User: The target is a TnsA endonuclease N-terminal domain-containing protein from Roseobacteraceae.

Target sequence: MNYDDNYRPSRGHRKIVKRSPYHWVGQTTFTAADGRQQAFGFGSYLEYQTSLCCIYRPGFLDLEEQLAPVLVRKLSGATAPHWLDFRLTLKSGKRIALAVKPKKFAERYEFRAEMLAVADAAIPAVADELCVVTEQNIDPIEFHNAKLFHSARFPEPVMDEAVAEALKSLRTPTMIRQFLAESGIGPAGFYSVVRAVHKGLAKAASNERIGAATVICGKAIH

Starting minibinder: MEFKFKVKIGDDEEMVEKLKAILRKQGFDFFPNEPPLRIIKNKDGSLSEIFILKNKDKKKYRITLTQSKNEETGEVDAILKMEEIK

This is the structural model for those sequences.
């Protein structure tokens, strides 16, 4: 039982394997469109990286983990179930099935043939396209920032409003630390600035790992 | 730019070897069996695999391999497109 009505349970169609010394598994949440925290599971570090990068990109709407199986016809004529790791839904309505696989397995000839067969079966019924994600597709800067947005995902209403109001007056590119000092908010407002950047109320001036020295631009800058 | 070629249905090694030959001749360092970035299904039912690769000059290209099975010949008709992107 969950006495916090702001949480929605995991939607996975397949149990996530228990943690072992050789597997990174877990569960976390994202803020759903209705404002509630949607629980989701992951079965590997690469799945975790993939999930956070998807969740914190502009245009994110929903992420479903461990989809219902897709029945795939093999060249032999036999059919077999295939479980896709995620389905990413964007605000545009585009649905992207994600196959998350370490590069060493994704390099096999059999994997390419399998992904073509899965795409043929899944499009358009399950998704509009299929995307393969390996370690090479994880941008370290993006993942760092996704982790930062994730750690800051719970609102602080009073501080968030103070930061949002102060950002309306931001006219020149300014370091986050300096912005917080000049507005009279101080270091306690750092995560509120991070949330504001994620919401689009401010923008990092360059593609970099976000920290207190990161230069931000306000929304009013043209 | 487009390249057209054929492979036997199910012969993934032939497909990869022909892809590698074309891409290397055009200045790309293509690894065998590199998975596609995206797969889409076109309106005619053909599948397209879309890669983002850099050539020797560090310019980015969208490489699209579209394939259609021809059951009458037992072959896959493949079209490889290369488009520079920023």
């Amino acid at each position: 039982m969950n006495y916090d009505d702001n949480y929605r349970p995991s939607r996975g169609h397949r149990k996530i394997v228990k943690r072992s010394p050789y597997h990174w598994v877990g569960q976390t949440t994202f803020t759903a469109a209705d404002g509630r925290q949607q629980a989701f599971g992951f079965g590997s570090y690469l799945e975790y990286q993939t999930s956070l990068c998807c969740i914190y990109r502009p245009g994110f709407l929903d992420l479903e983990e461990q989809l219902a199986p897709v029945l795939v016809r093999k060249l032999s004529g036999a059919t077999a179930p295939h479980w896709l790791d995620f389905r990413l839904t964007l605000k545009s309505g585009k649905r992207i099935a994600l196959a998350v696989k370490p590069k060493k397995f994704a390099e096999r000839y059999e994997f390419r043939a399998e992904m073509l067969a899965v795409a043929d079966a899944a499009i358009p019924a399950v998704a509009d396209e299929l995307c393969v994600v390996t370690e090479q597709n994880i941008d370290p800067i993006e993942f760092h920032n996704a982790k930062l947005f994730h750690s800051a995902r719970f609102p602080e209403p009073v501080m968030d409003e103070a930061v949002a109001e102060a950002l309306k007056s931001l006219r020149t590119p300014t370091m986050i630390r300096q912005f917080l000092a000049e507005s009279g908010i101080g270091p306690a407002g750092f995560y509120s600035v991070v949330r504001a950047v994620h919401k689009g109320l401010a923008k990092a001036a360059s593609n970099e790992r976000i920290g207190a020295a990161t230069v931000i631009c306000g929304k009013a800058i043209h | 730019m487009e390249f057209k070629f054929k492979v036997k249905i199910g012969d993934d090694e032939e497909m990869v070897e022909k892809l590698k030959a074309i891409l290397r001749k055009q200045g790309f360092d293509f690894f065998p069996n590199e998975p596609p970035l995206r797969i889409i299904k076109n309106k005619d039912g053909s599948l397209s695999e879309i890669f983002i690769l850099k050539n020797k000059d560090k310019k980015k290209y969208r490489i699209t391999l579209t394939q259609s099975k021809n059951e009458e010949t037992g072959e896959v008709d493949a079209i490889l497109k290369m488009e520079e992107i920023k």

All structures and binding outcomes here are computed predictions, not measurements.

In round 1, what does K41Y on the binder's second strand do?

Expert: Predicted affinity decreases sharply. K41 forms a salt bridge with target D120 and hydrogen bonds to the backbone of D120 and I123. Tyrosine still lies against both and hydrogen bonds to D120, but gives up the charge pair and backbone bonds, which may explain the drop. The starting design remains the current lead.

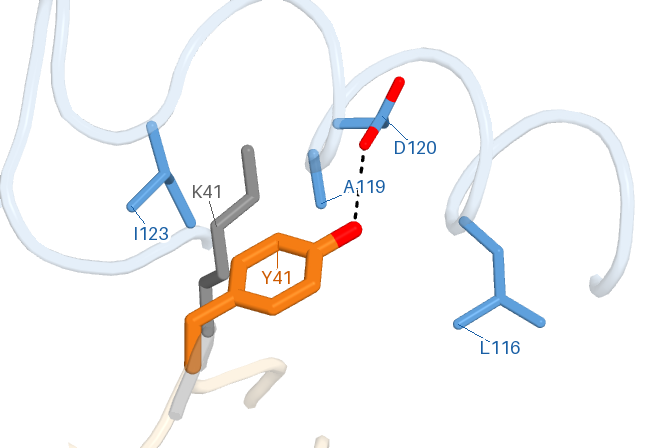
K41Y, with the old side chain gray, the new one orange, and target A119, D120 and I123 blue. Only one of the repeated predictions is pictured each time, with dashes for its possible hydrogen bonds; the discussion ignores those that don't recur across predictions.

User: What about I39F with K41Q, both on that strand?

Expert: The modelled interaction gets much weaker. Like isoleucine, F39 sits against target M115, L116, A119 and L130 and makes a backbone hydrogen bond with L130. Neutral Q41 only touches target I123, losing lysine's polar bonds. That loss is a plausible cause, though the bulkier ring could also contribute.

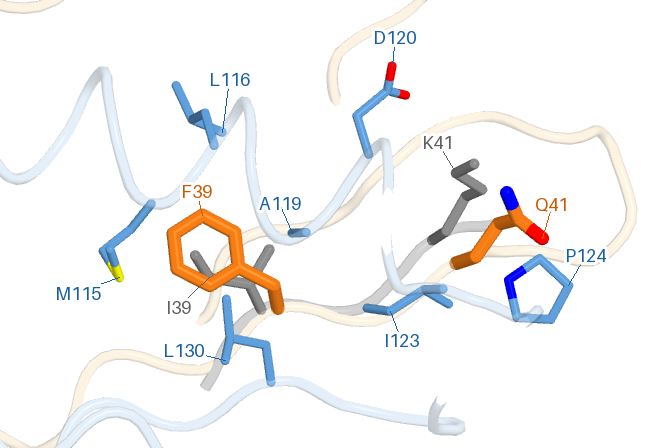
I39F and K41Q beside target M115, L116, D120, I123 and L130.

User: And D12M in the first helix, with R38K on the second strand?

Expert: Predicted affinity increases, and this becomes the current lead. D12 hardly reaches target A113, whereas M12 rests on target Y109. K38 keeps arginine's salt bridge to target E129, still near the like-charged K94, and adds contact with C131. Methionine is a reasonable partner for an aromatic ring, but either mutation could supply the gain.

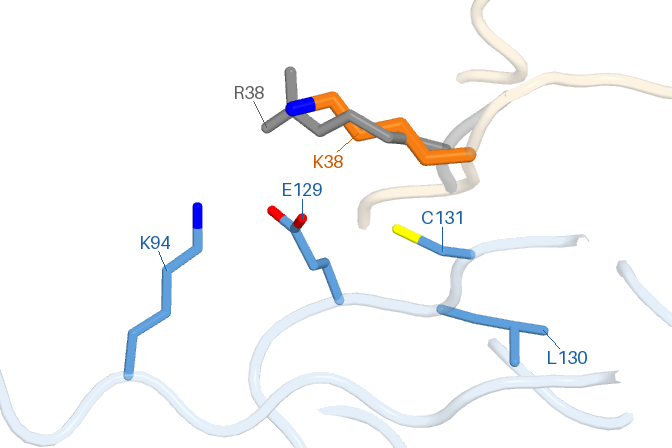
R38K among target K94, E129 and C131.

User: How does I39E fare in round 4?

Expert: It makes the modelled interaction far weaker. The variant has no reliable pose, so its contacts are unknown. I39 occupies a hydrophobic patch formed by target M115, L116, A119 and L130, where burying a carboxylate would probably be costly.

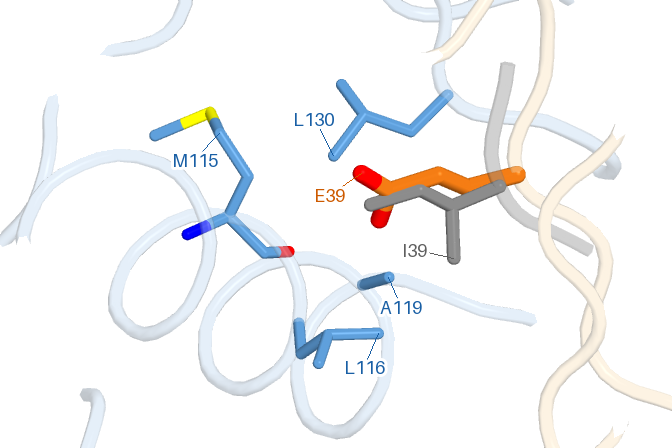
I39E with target M115, L116, A119 and L130.

User: What if K41L is paired with E49H on the third strand?

Expert: Predicted affinity falls steeply, and the binder cannot be placed with confidence. In the current lead, K41 pairs with target D120 and E49 with target R112. Leucine and a mostly neutral histidine would presumably forfeit both salt bridges, though their separate costs are unknown.

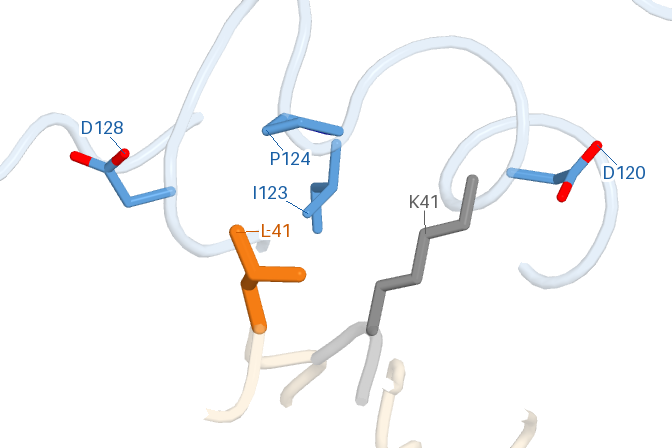
K41L near target D120, I123 and P124.

User: Round 6 combines I39M with L65Y on the fourth strand. What happens?

Expert: The modelled interaction weakens greatly. M39 keeps all of isoleucine's partners, while Y65 has no consistent contact where leucine grazed target R112. Binder P35, P36 and L47 each lose some packing. Flexible methionine may fit less snugly than branched isoleucine, or tyrosine may disturb the binder's fold; the contacts do not settle it.

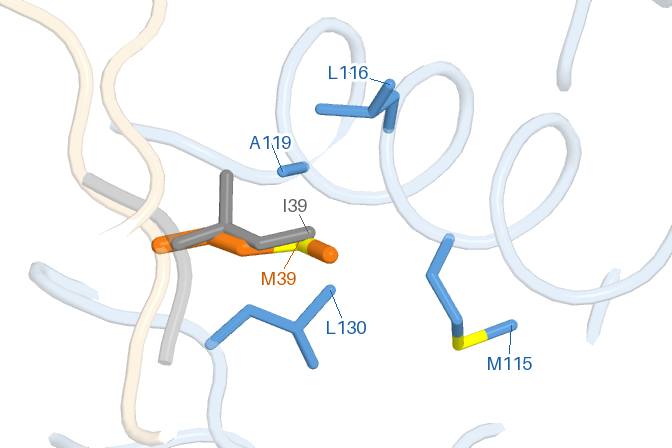
I39M beside target M115, L116, A119 and L130.

User: What about P36D, in the loop before the second strand, with K41V?

Expert: There is a large decrease in predicted affinity. D36 trades proline's contact with target R112 for a hydrogen bond to N137. V41 still touches target I123, but its short, nonpolar side chain cannot reproduce lysine's salt bridge or hydrogen bonds. That is probably part of the cost, and removing proline may also loosen the loop.

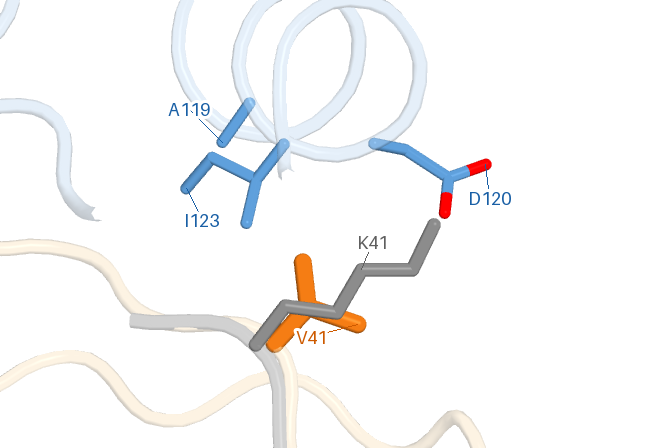
K41V with target A119, D120 and I123.

User: And P32M in that loop, with F51E on the third strand?

Expert: The modelled interaction is much weaker, with no dependable pose to inspect. Beforehand, P32 lies against target Y109 and F51 only brushes R112. Replacing a rigid proline and an aromatic strand residue might unsettle the binder's shape, but that is conjecture.

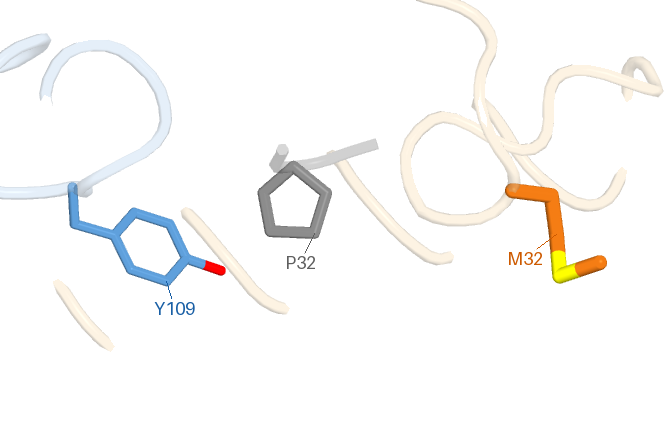
P32M near target Y109, with the variant laid onto the earlier design's pose.

User: In round 9, what does the loop mutation N33V do?

Expert: The modelled interaction gets stronger, so N33V joins D12M and R38K in the current lead. N33 touches target E107, whereas V33 settles against Y109. Binder E13 also reaches that ring, and M12 adds target R112 and A113. A small hydrophobic side chain seems to encourage closer packing around Y109.

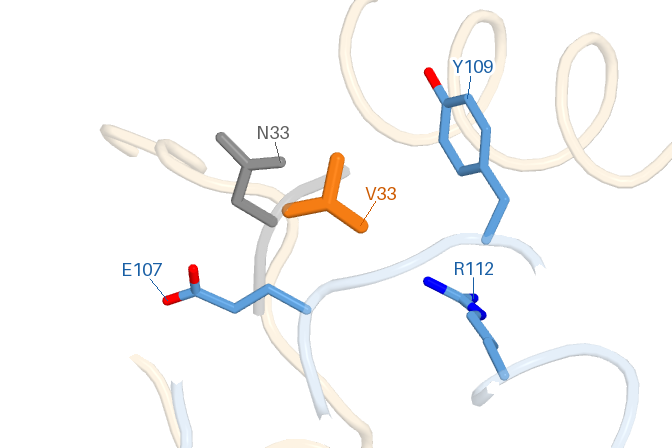
N33V beside target E107, Y109 and R112.

User: How about P36I with K41R?

Expert: Predicted affinity drops sharply. I36 contacts target R112, where proline only skimmed V132, and R41 retains lysine's bonds to target D120 and I123. Elsewhere, binder M12 loses target R112 and binder E13 loses Y109. These changes hardly explain so large a drop, but preserving the charge at 41 is evidently not enough for this pair.

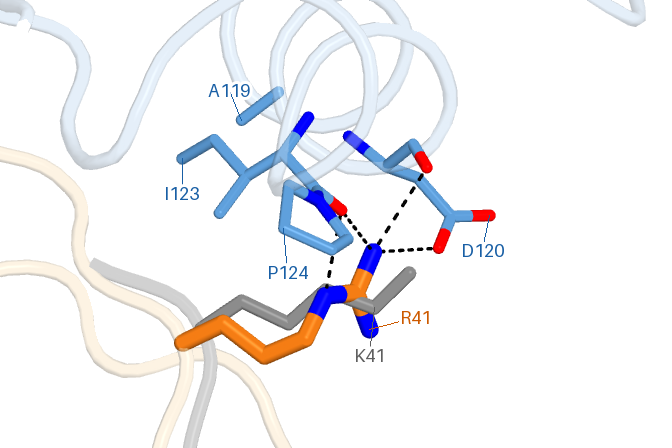
K41R with target A119, D120, I123 and P124.

User: What comes of M12Y with P32D?

Expert: Predicted affinity decreases. M12 lies across target Y109, R112 and A113; Y12 keeps A113 and reaches L75 but leaves the other two. Neither proline nor aspartate at binder position 32 holds a steady contact. Lost helix packing or an altered loop could be responsible.

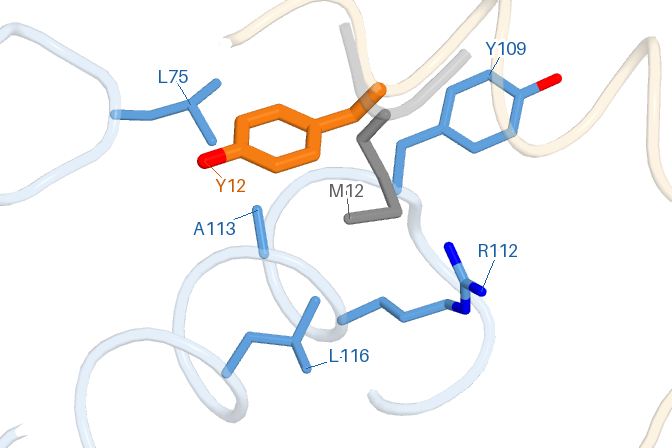
M12Y among target L75, Y109, R112 and A113.

User: Round 12 puts P35Y in the loop and F51S on the third strand. What is the result?

Expert: The modelled interaction gets weaker. P35 rests on target A106, while Y35 merely grazes N137. Position 51 stays at the fringe of target R112 with either side chain. Binder K38 also loses its salt bridge to target E129, suggesting that the disturbance spreads to the second strand.

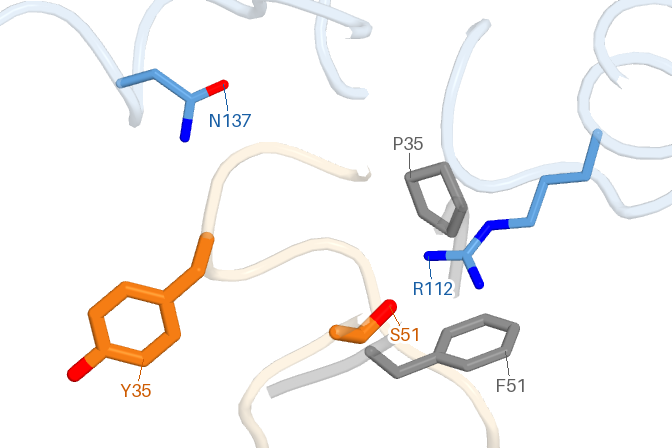
P35Y and F51S near target R112 and N137, with the old binder laid onto the new pose.

User: What if M12Y comes with the loop mutation E34Q?

Expert: Predicted affinity is essentially unchanged, and the current lead stays. Y12 again gains target L75 and loses R112, but here keeps Y109 as well as A113. Q34 gives up a salt bridge to target K103 and only brushes E107 and Q136. Compared with round 11, this hints that keeping Y109 matters, although the accompanying mutations differ.

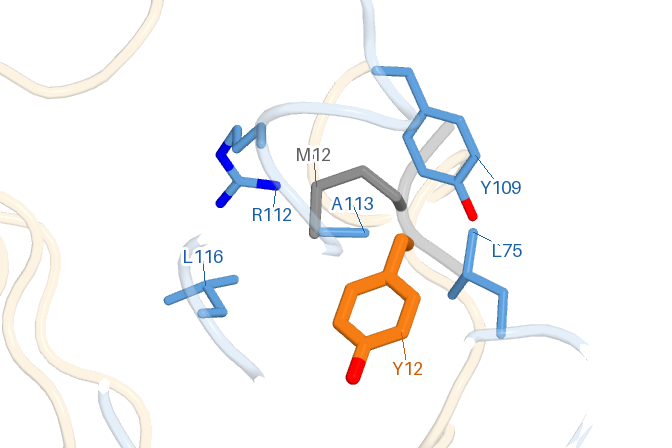
M12Y with target L75, Y109, R112 and A113.

User: And L19E in the first helix, with N42H on the second strand?

Expert: Predicted affinity rises, and both mutations enter the current lead. L19 scarcely reaches target R112, whereas E19 forms a salt bridge with it. Position 42 has no steady target contact before or after. The new charge pair is the likelier explanation, though neither mutation appears alone.

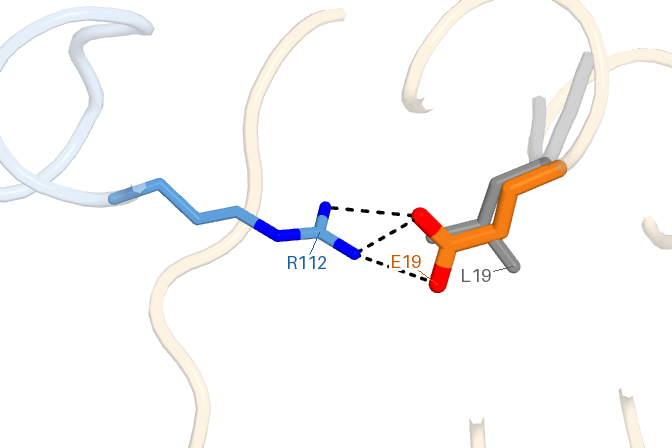
L19E beside target R112.

User: What do K38W and K41H do together?

Expert: They weaken the modelled interaction greatly, leaving no trustworthy pose. The two lysines pair with target E129 and D120, respectively. Tryptophan and a largely uncharged histidine probably leave those acidic residues without partners.

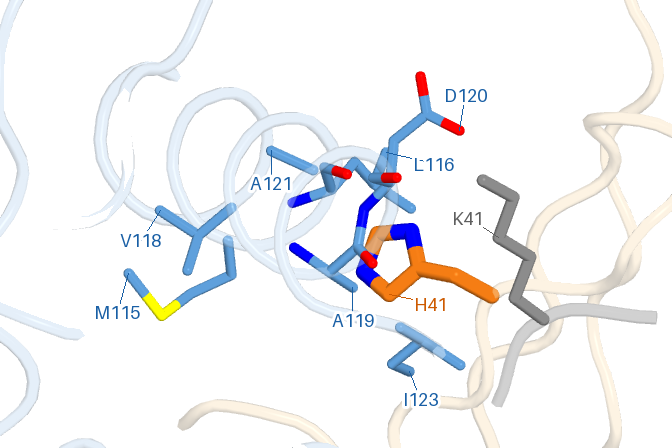
K41H near target A119, D120 and I123, with the variant laid onto the earlier design's pose.

User: How does E49F on the third strand fare?

Expert: Predicted affinity decreases by a large margin. Phenylalanine still touches target R112 and L116 but loses glutamate's salt bridge to R112, and binder I39 and Q67 both lose contact with L116. Aromatic packing apparently cannot replace the charge pair here.

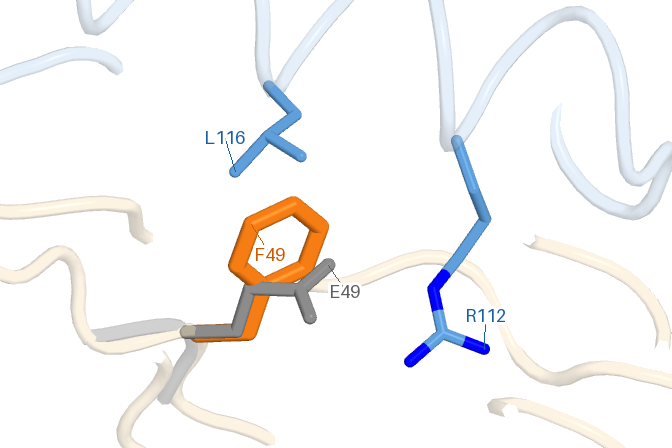
E49F with target R112 and L116.

User: Which design is best overall?

Expert: It is the current lead from round 14, carrying D12M, L19E, N33V, R38K and N42H. Its predicted affinity is far higher than the starting design's, and its interface is modelled with confidence.

Final sequence: MEFKFKVKIGDMEEMVEKEKAILRKQGFDFFPVEPPLKIIKHKDGSLSEIFILKNKDKKKYRITLTQSKNEETGEVDAILKMEEIK

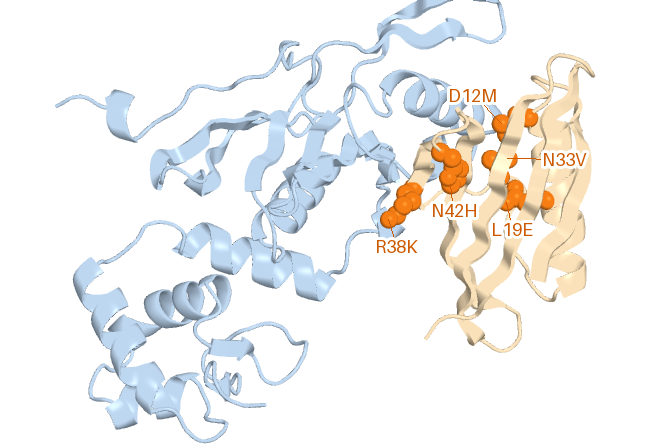
The whole final complex, with the target pale blue, the binder pale orange and side chains that differ from the start as orange spheres.

User: What does this target want from a binder?

Expert: The predictions favor a strand whose backbone hydrogen bonds to target V132 and L130 through binder L37 and I39. Along it, they favor isoleucine at 39 against target M115, L116 and A119, a positive side chain at 38 facing E129, and lysine at 41 for D120 and the nearby backbone.

They also favor glutamates at binder positions 19 and 49 around target R112, moderately sized hydrophobic residues such as M12, V16 and V33 around target Y109, and proline at 35 against target A106. Support for the choices at 12, 19, 35 and 38 comes from paired mutations, and for V16 from contacts alone.

The clearest things to avoid are a negative charge at 39 and an aromatic ring in place of the charge at 41 or 49. Even conservative replacements at 39 and 41, seen only alongside other mutations, come with much lower predicted affinity, so the predictions favor keeping I39 and K41.